# Mutating a nanobody against the ATP synthase epsilon chain

The target is the bacterial ATP synthase epsilon chain: MTDRFLLSVLTPDTKIFDGSVDHVAVSGDQGEFGVLPGHYPYITAVRPGALSLETKDGKQVWAVGPGFAQVAAEKVSIVVSSCRPVADIDVEASKQALAQAEKVLLDASPGDSEYADAEIEAAIALGEIVAAERLQG

The starting nanobody, numbered sequentially rather than by an antibody scheme: EVQLVESGGGLVQTGGSLRLSCTASGSISSFLIMGWYRQVPGTQYELVAGITRSGGTFYEDSVKGRFTISRDNAKNTLYLQMNSLKPEDTGMYYCAGVSTRTGDLSWGQGTQVTVSS

Predicted structure:
């Protein structure tokens, strides 16, 4: 790869990545998409799933919750609700977390903080499951 | 479908302040994450600031310390307080949000900010 661009990946708590990459791929509205140098600028949603990036030192894969991405000629900024290395994910625990969140959604009222929290937990767990399954496929 | 409407832009001198507002047609608590983007003349869209439903915030380095994102769920409004404005901050400012239910992106039509020398 002869061209590189800057990538920032952020969660509410911390900056997960800030550096030069050859490639980044995330799940968007129309499925997974990749970003290469010189791409047209745009903004899009990030769906729960895998985020992969490639540096001179190799490939990294993360599980991400919902967020959005801004793509510009020299910089991509990705902001997500959660971001975990895919290697740290226990898929069975993620499935249990999703099932538990879904139970809360059935029992709680949409105006309750428990409902809102469960929506976020379900989305994060789904992203972990999807990301882990991508590596197995 | 939730619509977002920005307001509060205008003309201001260097060093001045503005507060942008973004009002949703539905509840802003339905968004997992909301943010402000801008298109500065001669540049591309860039992320300015974001806020999660739990209140966590993040900022582009060039605005950190000068801009503050916040929201008021009771008023159903997202805010961007912009202080110490510079001519480089001139641009069209957009509000955006990601739905917790669908993951869909909602995007406003923008409000113009112009910072004179």
């Amino acid at each position: 790869m002869t061209d590189r661009f800057l990538l920032s990946v952020l969660t509410p708590d911390t900056k997960i990545f800030d550096g030069s990459v050859d490639h980044v791929a995330v799940s968007g509205d129309q499925g997974e998409f990749g970003v290469l140098p010189g791409h047209y600028p745009y903004i899009t949603a990030v769906r729960p799933g895998a985020l992969s990036l490639e540096t001179k030192d190799g490939k990294q894969v993360w599980a991400v919750g919902p967020g959005f991405a801004q793509v510009a000629a020299e910089k991509v900024s990705i902001v997500v609700s959660s971001c975990r290395p895919v290697a740290d994910i226990d898929v069975e625990a993620s499935k249990q977390a999703l099932a538990q969140a879904e139970k809360v959604l059935l029992d709680a009222s949409p105006g309750d903080s428990e409902y809102a929290d469960a929506e976020i937990e379900a989305a994060i767990a789904l992203g972990e499951i999807v990301a882990a399954e991508r590596l197995q496929g | 479908e939730v619509q977002l409407v920005e307001s509060g832009g205008g003309l201001v001198q260097t060093g001045g302040s503005l507060r942008l507002s973004c009002t949703a047609s539905g509840s802003i608590s339905s968004f997992l994450i909301m943010g402000w983007y801008r298109q500065v003349p001669g540049t591309q869209y860039e992320l300015v600031a974001g806020i999660t439903r739990s209140g966590g915030t993040f900022y582009e380095d060039s605005v950190k310390g000068r801009f503050t994102i916040s929201r008021d769920n009771a008023k159903n409004t997202l805010y961007l307080q912009m202080n110490s404005l510079k001519p480089e901050d001139t641009g069209m400012y957009y509000c955006a949000g990601v739905s917790t239910r669908t993951g869909d992106l909602s995007w406003g039509q923008g409000t113009q900010v112009t910072v004179s020398s």

All structures and outcomes here are computed predictions, with nothing measured by experiment.

## Step 1: L32Y and S54R

Q: Can the L32Y/S54R variant out-bind the starting design?

A: Yes, it is predicted to, and it becomes the running best. In CDR1, Y32 keeps leucine's contacts with target P66 and I120, leaves S81 and reaches helix residues E119 and A123. In CDR2, R54 forms a salt bridge with target E121, where serine had no steady partner. Wider packing, charge pairing or both could explain the gain.

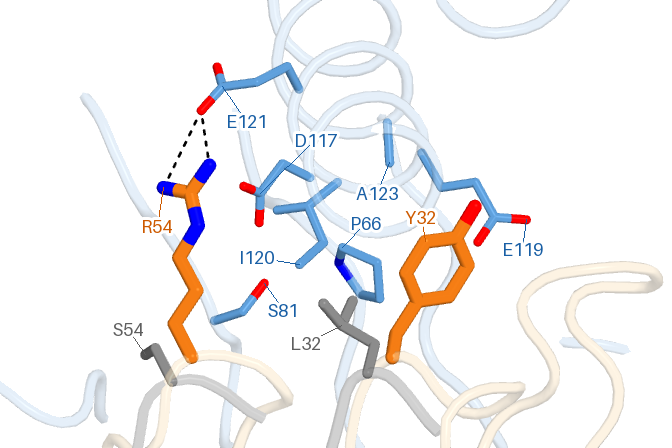
L32Y and S54R near target P66, E119, I120, E121 and A123, with old side chains gray, new ones orange and target residues blue. In every panel, a dashed line is a polar contact in that particular model; the discussion ignores those that don't recur across predictions.

## Step 2: G35S and T100Y

Q: Would the G35S/T100Y variant outcompete the running best for the target?

A: No, it is expected to lose. S35 presses against target F68, which glycine only grazed, while Y100 in CDR3 preserves threonine's hydrogen bond to target E119. Binder L47 loses its backbone hydrogen bond to target Q70, and binder D104 its salt bridge to target R47, so the added bulk may unsettle the fit.

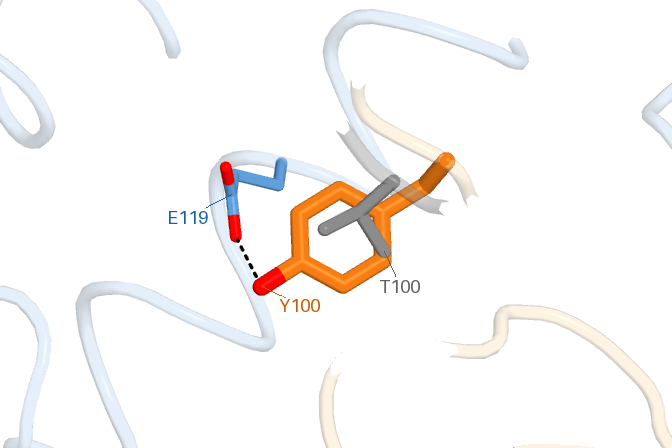
T100Y beside target E119.

## Step 3: R53V and R54A

Q: How would you characterise the binding outcome of R53V/R54A?

A: Predicted binding is about unchanged, and the running best keeps both arginines. V53 retains contact with target I120 and adds A116, while A54 gives up the salt bridge to target E121. Either that bridge is worth little or the new packing offsets its loss.

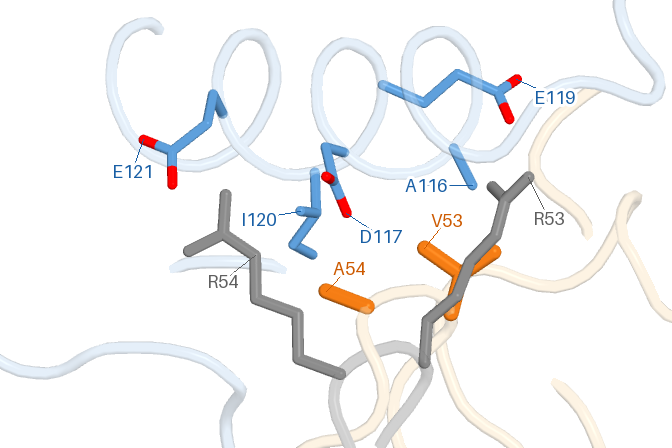
R53V and R54A near target A116, D117, I120 and E121.

## Step 4: G35S and F58D

Q: Can the G35S/F58D variant out-bind the running best?

A: No, it is predicted to fall far short, with no reliable binding position. F58 in CDR2 lies across target L10, T11, P12 and V79, a largely nonpolar patch that probably suits a charged aspartate poorly. G35S, beside target F68, may share the blame.

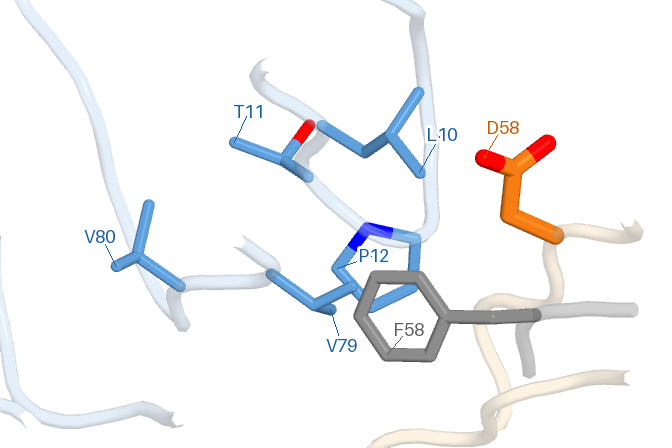
F58D with target L10, T11, P12 and V79.

## Step 5: F58I, A96Y and T102D

Q: Would the F58I/A96Y/T102D variant outcompete the running best?

A: No, it is expected to lose heavily. I58 holds target T11 and P12 but loses L10 and V79, suggesting that hydrophobicity alone cannot replace the ring's reach. In CDR3, Y96 still meets target F68 and D102 keeps the backbone hydrogen bond to target R47, though their extra bulk and charge could also carry a cost.

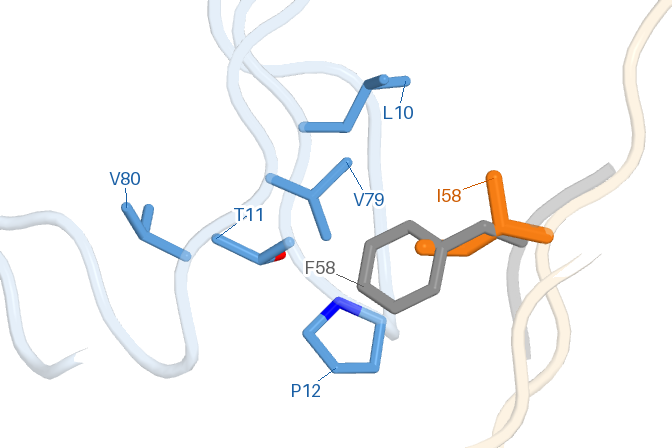
F58I with target L10, T11, P12 and V79.

## Step 6: R53L, G56I and F58Y

Q: What is the binding outcome of R53L/G56I/F58Y?

A: Predicted binding is severely impaired, and the complex is too uncertain to read new contacts from. In the running best, R53 rests on target I120, while G56 and F58 lie by target P12. Replacing a flexible glycine and adding a hydroxyl to the ring may distort or crowd CDR2.

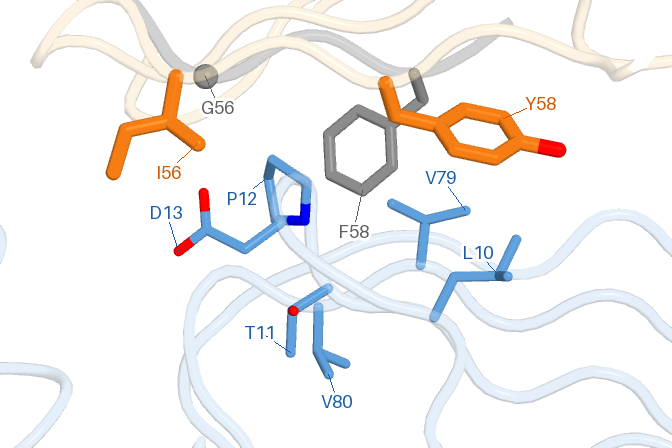
F58Y and G56I near target L10, T11, P12 and V79.

## Step 7: S29D, G103E and D104W

Q: Can the S29D/G103E/D104W variant out-bind the running best?

A: Yes, in the prediction it can, and all three mutations are carried forward. Binder D29 gains a hydrogen bond to target S113 that serine lacked. W104 trades a salt bridge with target R47 for packing against R47 and P48, and removes a negative charge near the target's own D29. Binder positions 102 and 103 lose their backbone hydrogen bonds to target R47, but binder R101 gains a salt bridge to target E119. New contacts and reduced repulsion plausibly outweigh the losses.

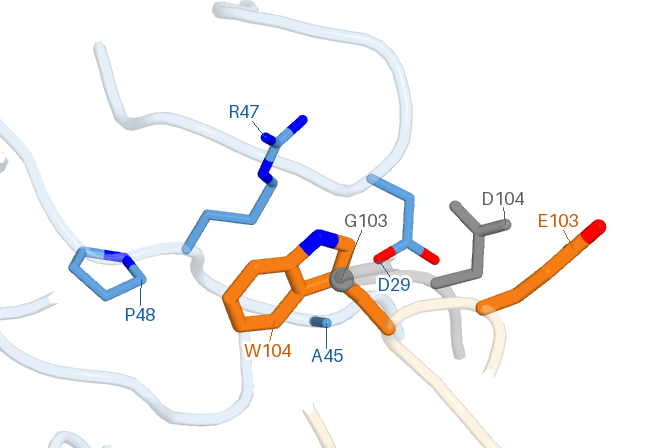
D104W and G103E near target D29, A45, R47 and P48.

## Step 8: Y32R, M34A and G56N

Q: Would the Y32R/M34A/G56N variant outcompete the running best?

A: No, it is expected to lose by a wide margin, and no dependable complex emerges. Y32 sits against target P66 and I120, nonpolar partners that offer arginine's charge little. M34 and G56 only brush target F68 and P12, respectively, but changing them could alter the nanobody's core or loop shape.

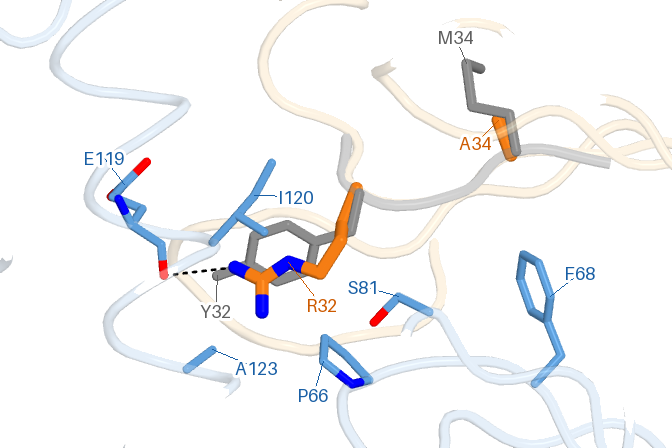
Y32R and M34A near target P66, F68 and I120.

## Step 9: Y32R, G35L and T57A

Q: How would you describe the binding outcome of Y32R/G35L/T57A?

A: Modelled binding is greatly impaired, again without a trustworthy placement. Arginine by target P66 and I120 is a recurring suspect, but L35 could also crowd target F68. T57 has only a faint contact with target P12 to lose.

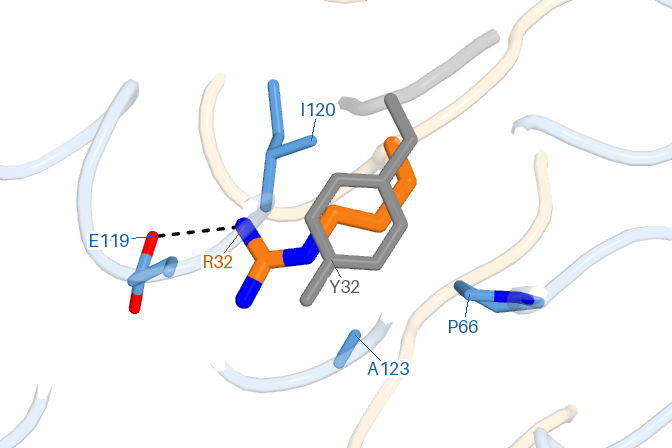
Y32R with target P66, E119, I120 and A123.

## Step 10: Y32L and W104D

Q: Can the Y32L/W104D variant out-bind the running best?

A: No, its predicted binding falls far short. Both mutations restore starting residues. L32 still meets target P66 and I120, while D104 regains the salt bridge to target R47 and surrenders the packing on R47 and P48. Binder D29 also loses its hydrogen bond to target S113. The recovered bridge apparently cannot cover these losses.

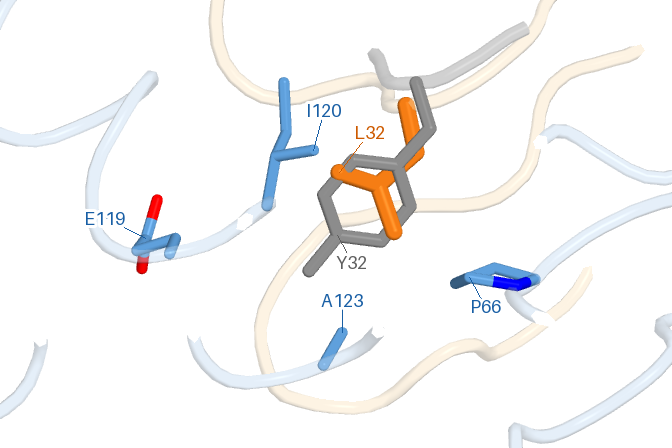
Y32L with target P66, E119, I120 and A123.

## Step 11: G35P, F58Y and G97A

Q: Would the G35P/F58Y/G97A variant outcompete the running best?

A: No, it is predicted to lose badly. Y58 keeps target V79 but lets go of L10, T11 and P12. P35 leans on target F68, while A97 loses glycine's light touch there. Binder Y32 gains a hydrogen bond to the backbone of target G67, but binder I33 leaves that residue. The mutations seem to rearrange the interface at a net cost.

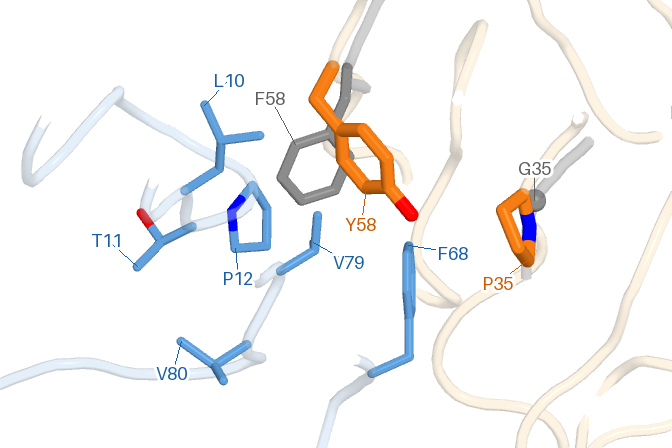
F58Y and G35P near target L10, T11, P12, F68 and V79.

## Step 12: Y32F and R101P

Q: What happens to binding with Y32F/R101P?

A: It is predicted to weaken. F32 meets target P66 and I120 as tyrosine does. P101 merely skims target R47, forfeiting arginine's salt bridge to target E119 and its hydrogen bond to the backbone of target P110. Those losses are a plausible cause, although the missing tyrosine hydroxyl cannot be ruled out.

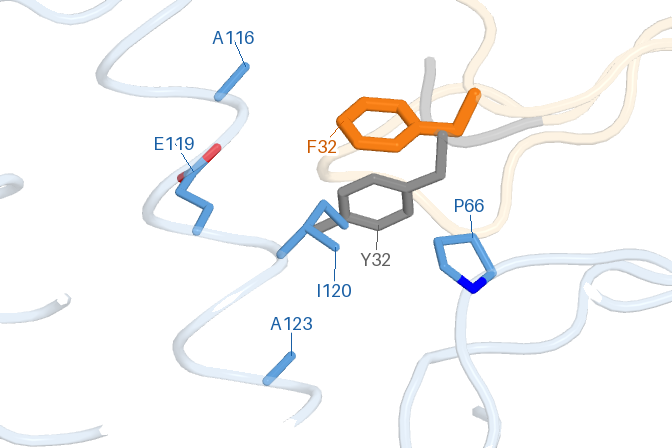
Y32F with target P66, E119 and I120.

## Step 13: D29L, I33L and T100V

Q: Can the D29L/I33L/T100V variant out-bind the running best?

A: No, it is computed to trail far behind. L29 cannot make aspartate's hydrogen bond to target S113. L33 retains target G67 and F68, and V100 turns a glancing contact with target E119 into packing against E119 and I120. The lost bond may matter, but the contacts hardly explain so large a drop.

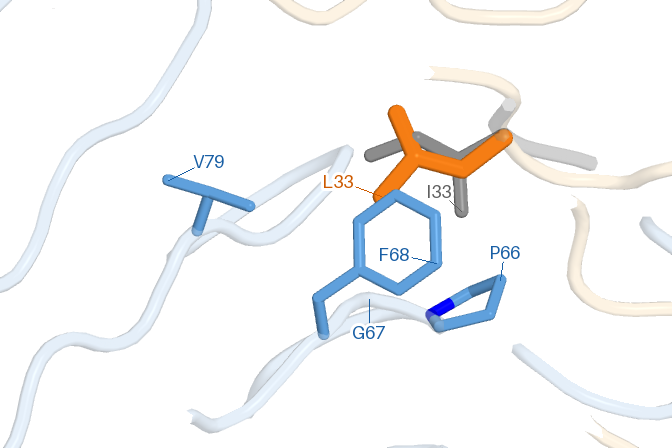
I33L with target P66, G67, F68 and V79.

## Step 14: Y32R, I33K and R101S

Q: Would the Y32R/I33K/R101S variant outcompete the running best?

A: No, it is expected to lose heavily, and its position on the target is unresolved. R32 and K33 bring positive charges to sites that faced nonpolar target P66, I120 and F68. S101 removes the charge that paired with target E119. Any of these could contribute.

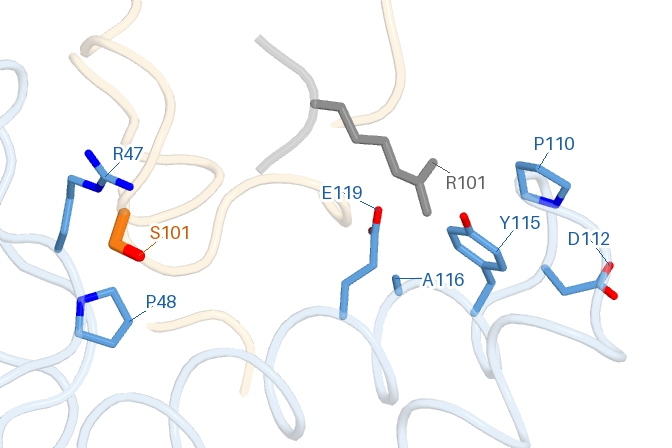
R101S, with the variant laid onto the earlier design's pose, near target P110, Y115 and E119.

## Step 15: D29F and R53I

Q: How would you characterise the binding outcome of D29F/R53I?

A: Predicted binding is much poorer. F29 loses the hydrogen bond to target S113, and I53 exchanges contact with target A116 and a salt bridge to D117 for packing on I120. The nanobody shifts, bringing its F31 onto target Y115 and A116 and pulling its Y32 off target P66 and I120. Since R53V was tolerated alongside R54A in step 3, the polar contacts may matter jointly here, as anchors on the helix.

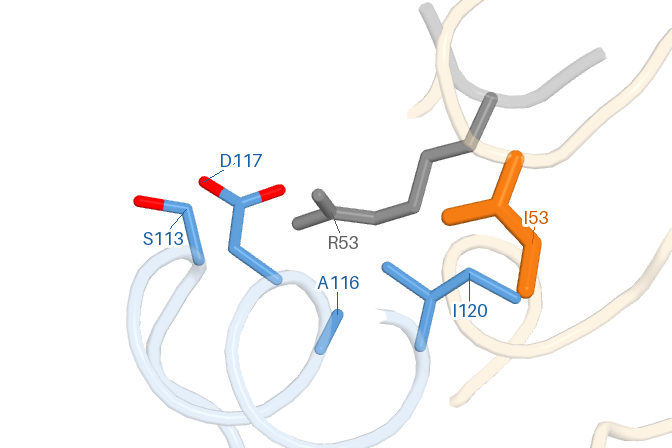
R53I with target S113, A116, D117 and I120.

## Step 16: Y32V and T57F

Q: Can the Y32V/T57F variant out-bind the running best?

A: Yes, it is predicted to, and both mutations are kept. V32 holds target P66 and I120 with less bulk, while F57, like threonine, only grazes target P12. Binder T100 now reaches target I120, and binder W104 reaches target P66. A compact residue at 32 may let CDR3 settle closer, though a contribution from F57 remains possible.

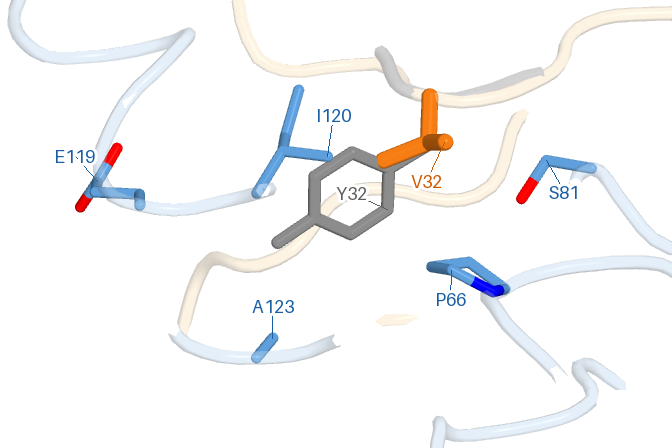
Y32V with target P66, S81 and I120.

## Step 17: V32M and T52S

Q: Would the V32M/T52S variant outcompete the running best?

A: No, it is expected to lose by a lot. M32 keeps target P66 and I120, while position 52 moves from target S81 to P12. Binder I33 slides from target G67 toward V79, V80 and S81, and binder L47 loses target V79. A longer side chain at 32 and a missing methyl at 52 may disturb the neighbouring packing.

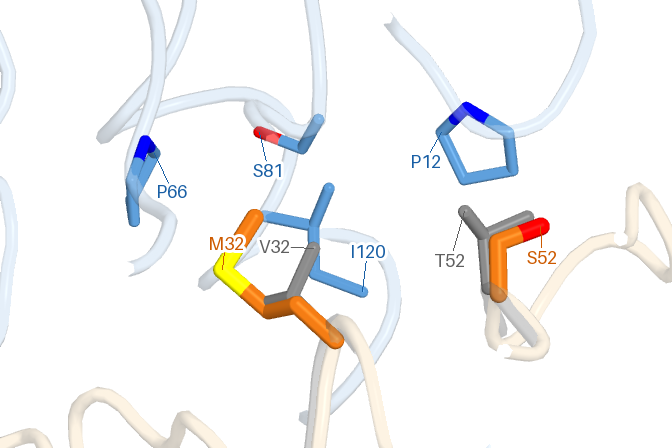
V32M and T52S near target P12, P66, S81 and I120.

## Step 18: V32Y, F57T and L105I

Q: What is the binding outcome of V32Y/F57T/L105I?

A: Computed binding is strongly impaired. The first two mutations undo step 16 without changing their own partners. I105 keeps target T44 but swaps F68 for A45, and binder T100, R101 and W104 lose packing on target I120, E119 and R47, respectively. Isoleucine's different branching may displace CDR3, adding to the cost of the reversions.

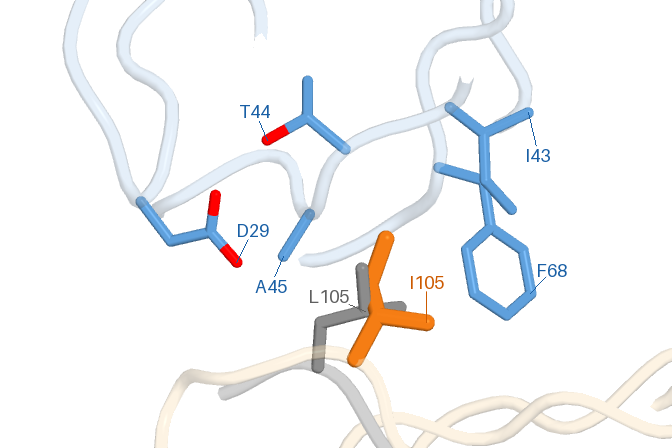
L105I with target I43, T44, A45 and F68.

## What this target wants from a binder

The overall best design comes from step 16 and is predicted to bind far better than the start, with a confidently modelled interface. It carries S29D, L32V, S54R, T57F, G103E and D104W.

Its sequence: EVQLVESGGGLVQTGGSLRLSCTASGSIDSFVIMGWYRQVPGTQYELVAGITRRGGFFYEDSVKGRFTISRDNAKNTLYLQMNSLKPEDTGMYYCAGVSTRTEWLSWGQGTQVTVSS

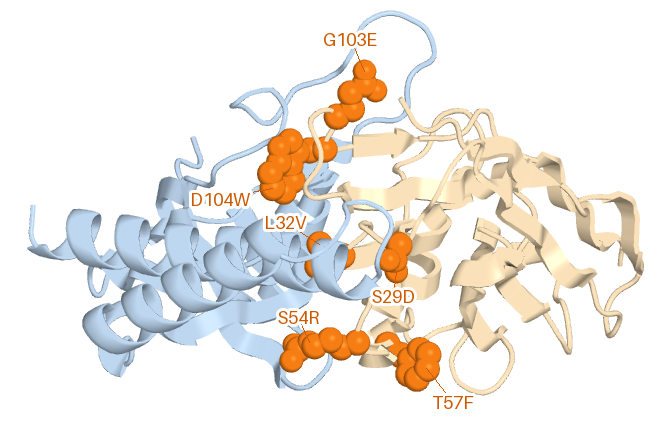
The whole final complex, with the target pale blue, the binder pale orange and side chains that differ from the start as orange spheres.

The predictions favor a hydrophobic centre. Binder I33, Y37, A96, V98 and L105 gather around target F68, while binder Y37, Y45 and W107 cover target I43. Nearby, the preferred binder residues are a compact valine at 32 against target P66 and I120, phenylalanine at 58 across target L10 to P12 and V79, and a broad tryptophan at 104 over target R47, P48 and P66.

Along the target helix, they favor polar partners: binder D29 for target S113, binder R53 for target D117 and binder R101 for target E119.

They disfavor variants that put charge at binder positions 32, 33 or 58, replace G35 or F58, or remove the polar side chains at 29 and 101. Because every step combines mutations, each preference is an inference from those combinations.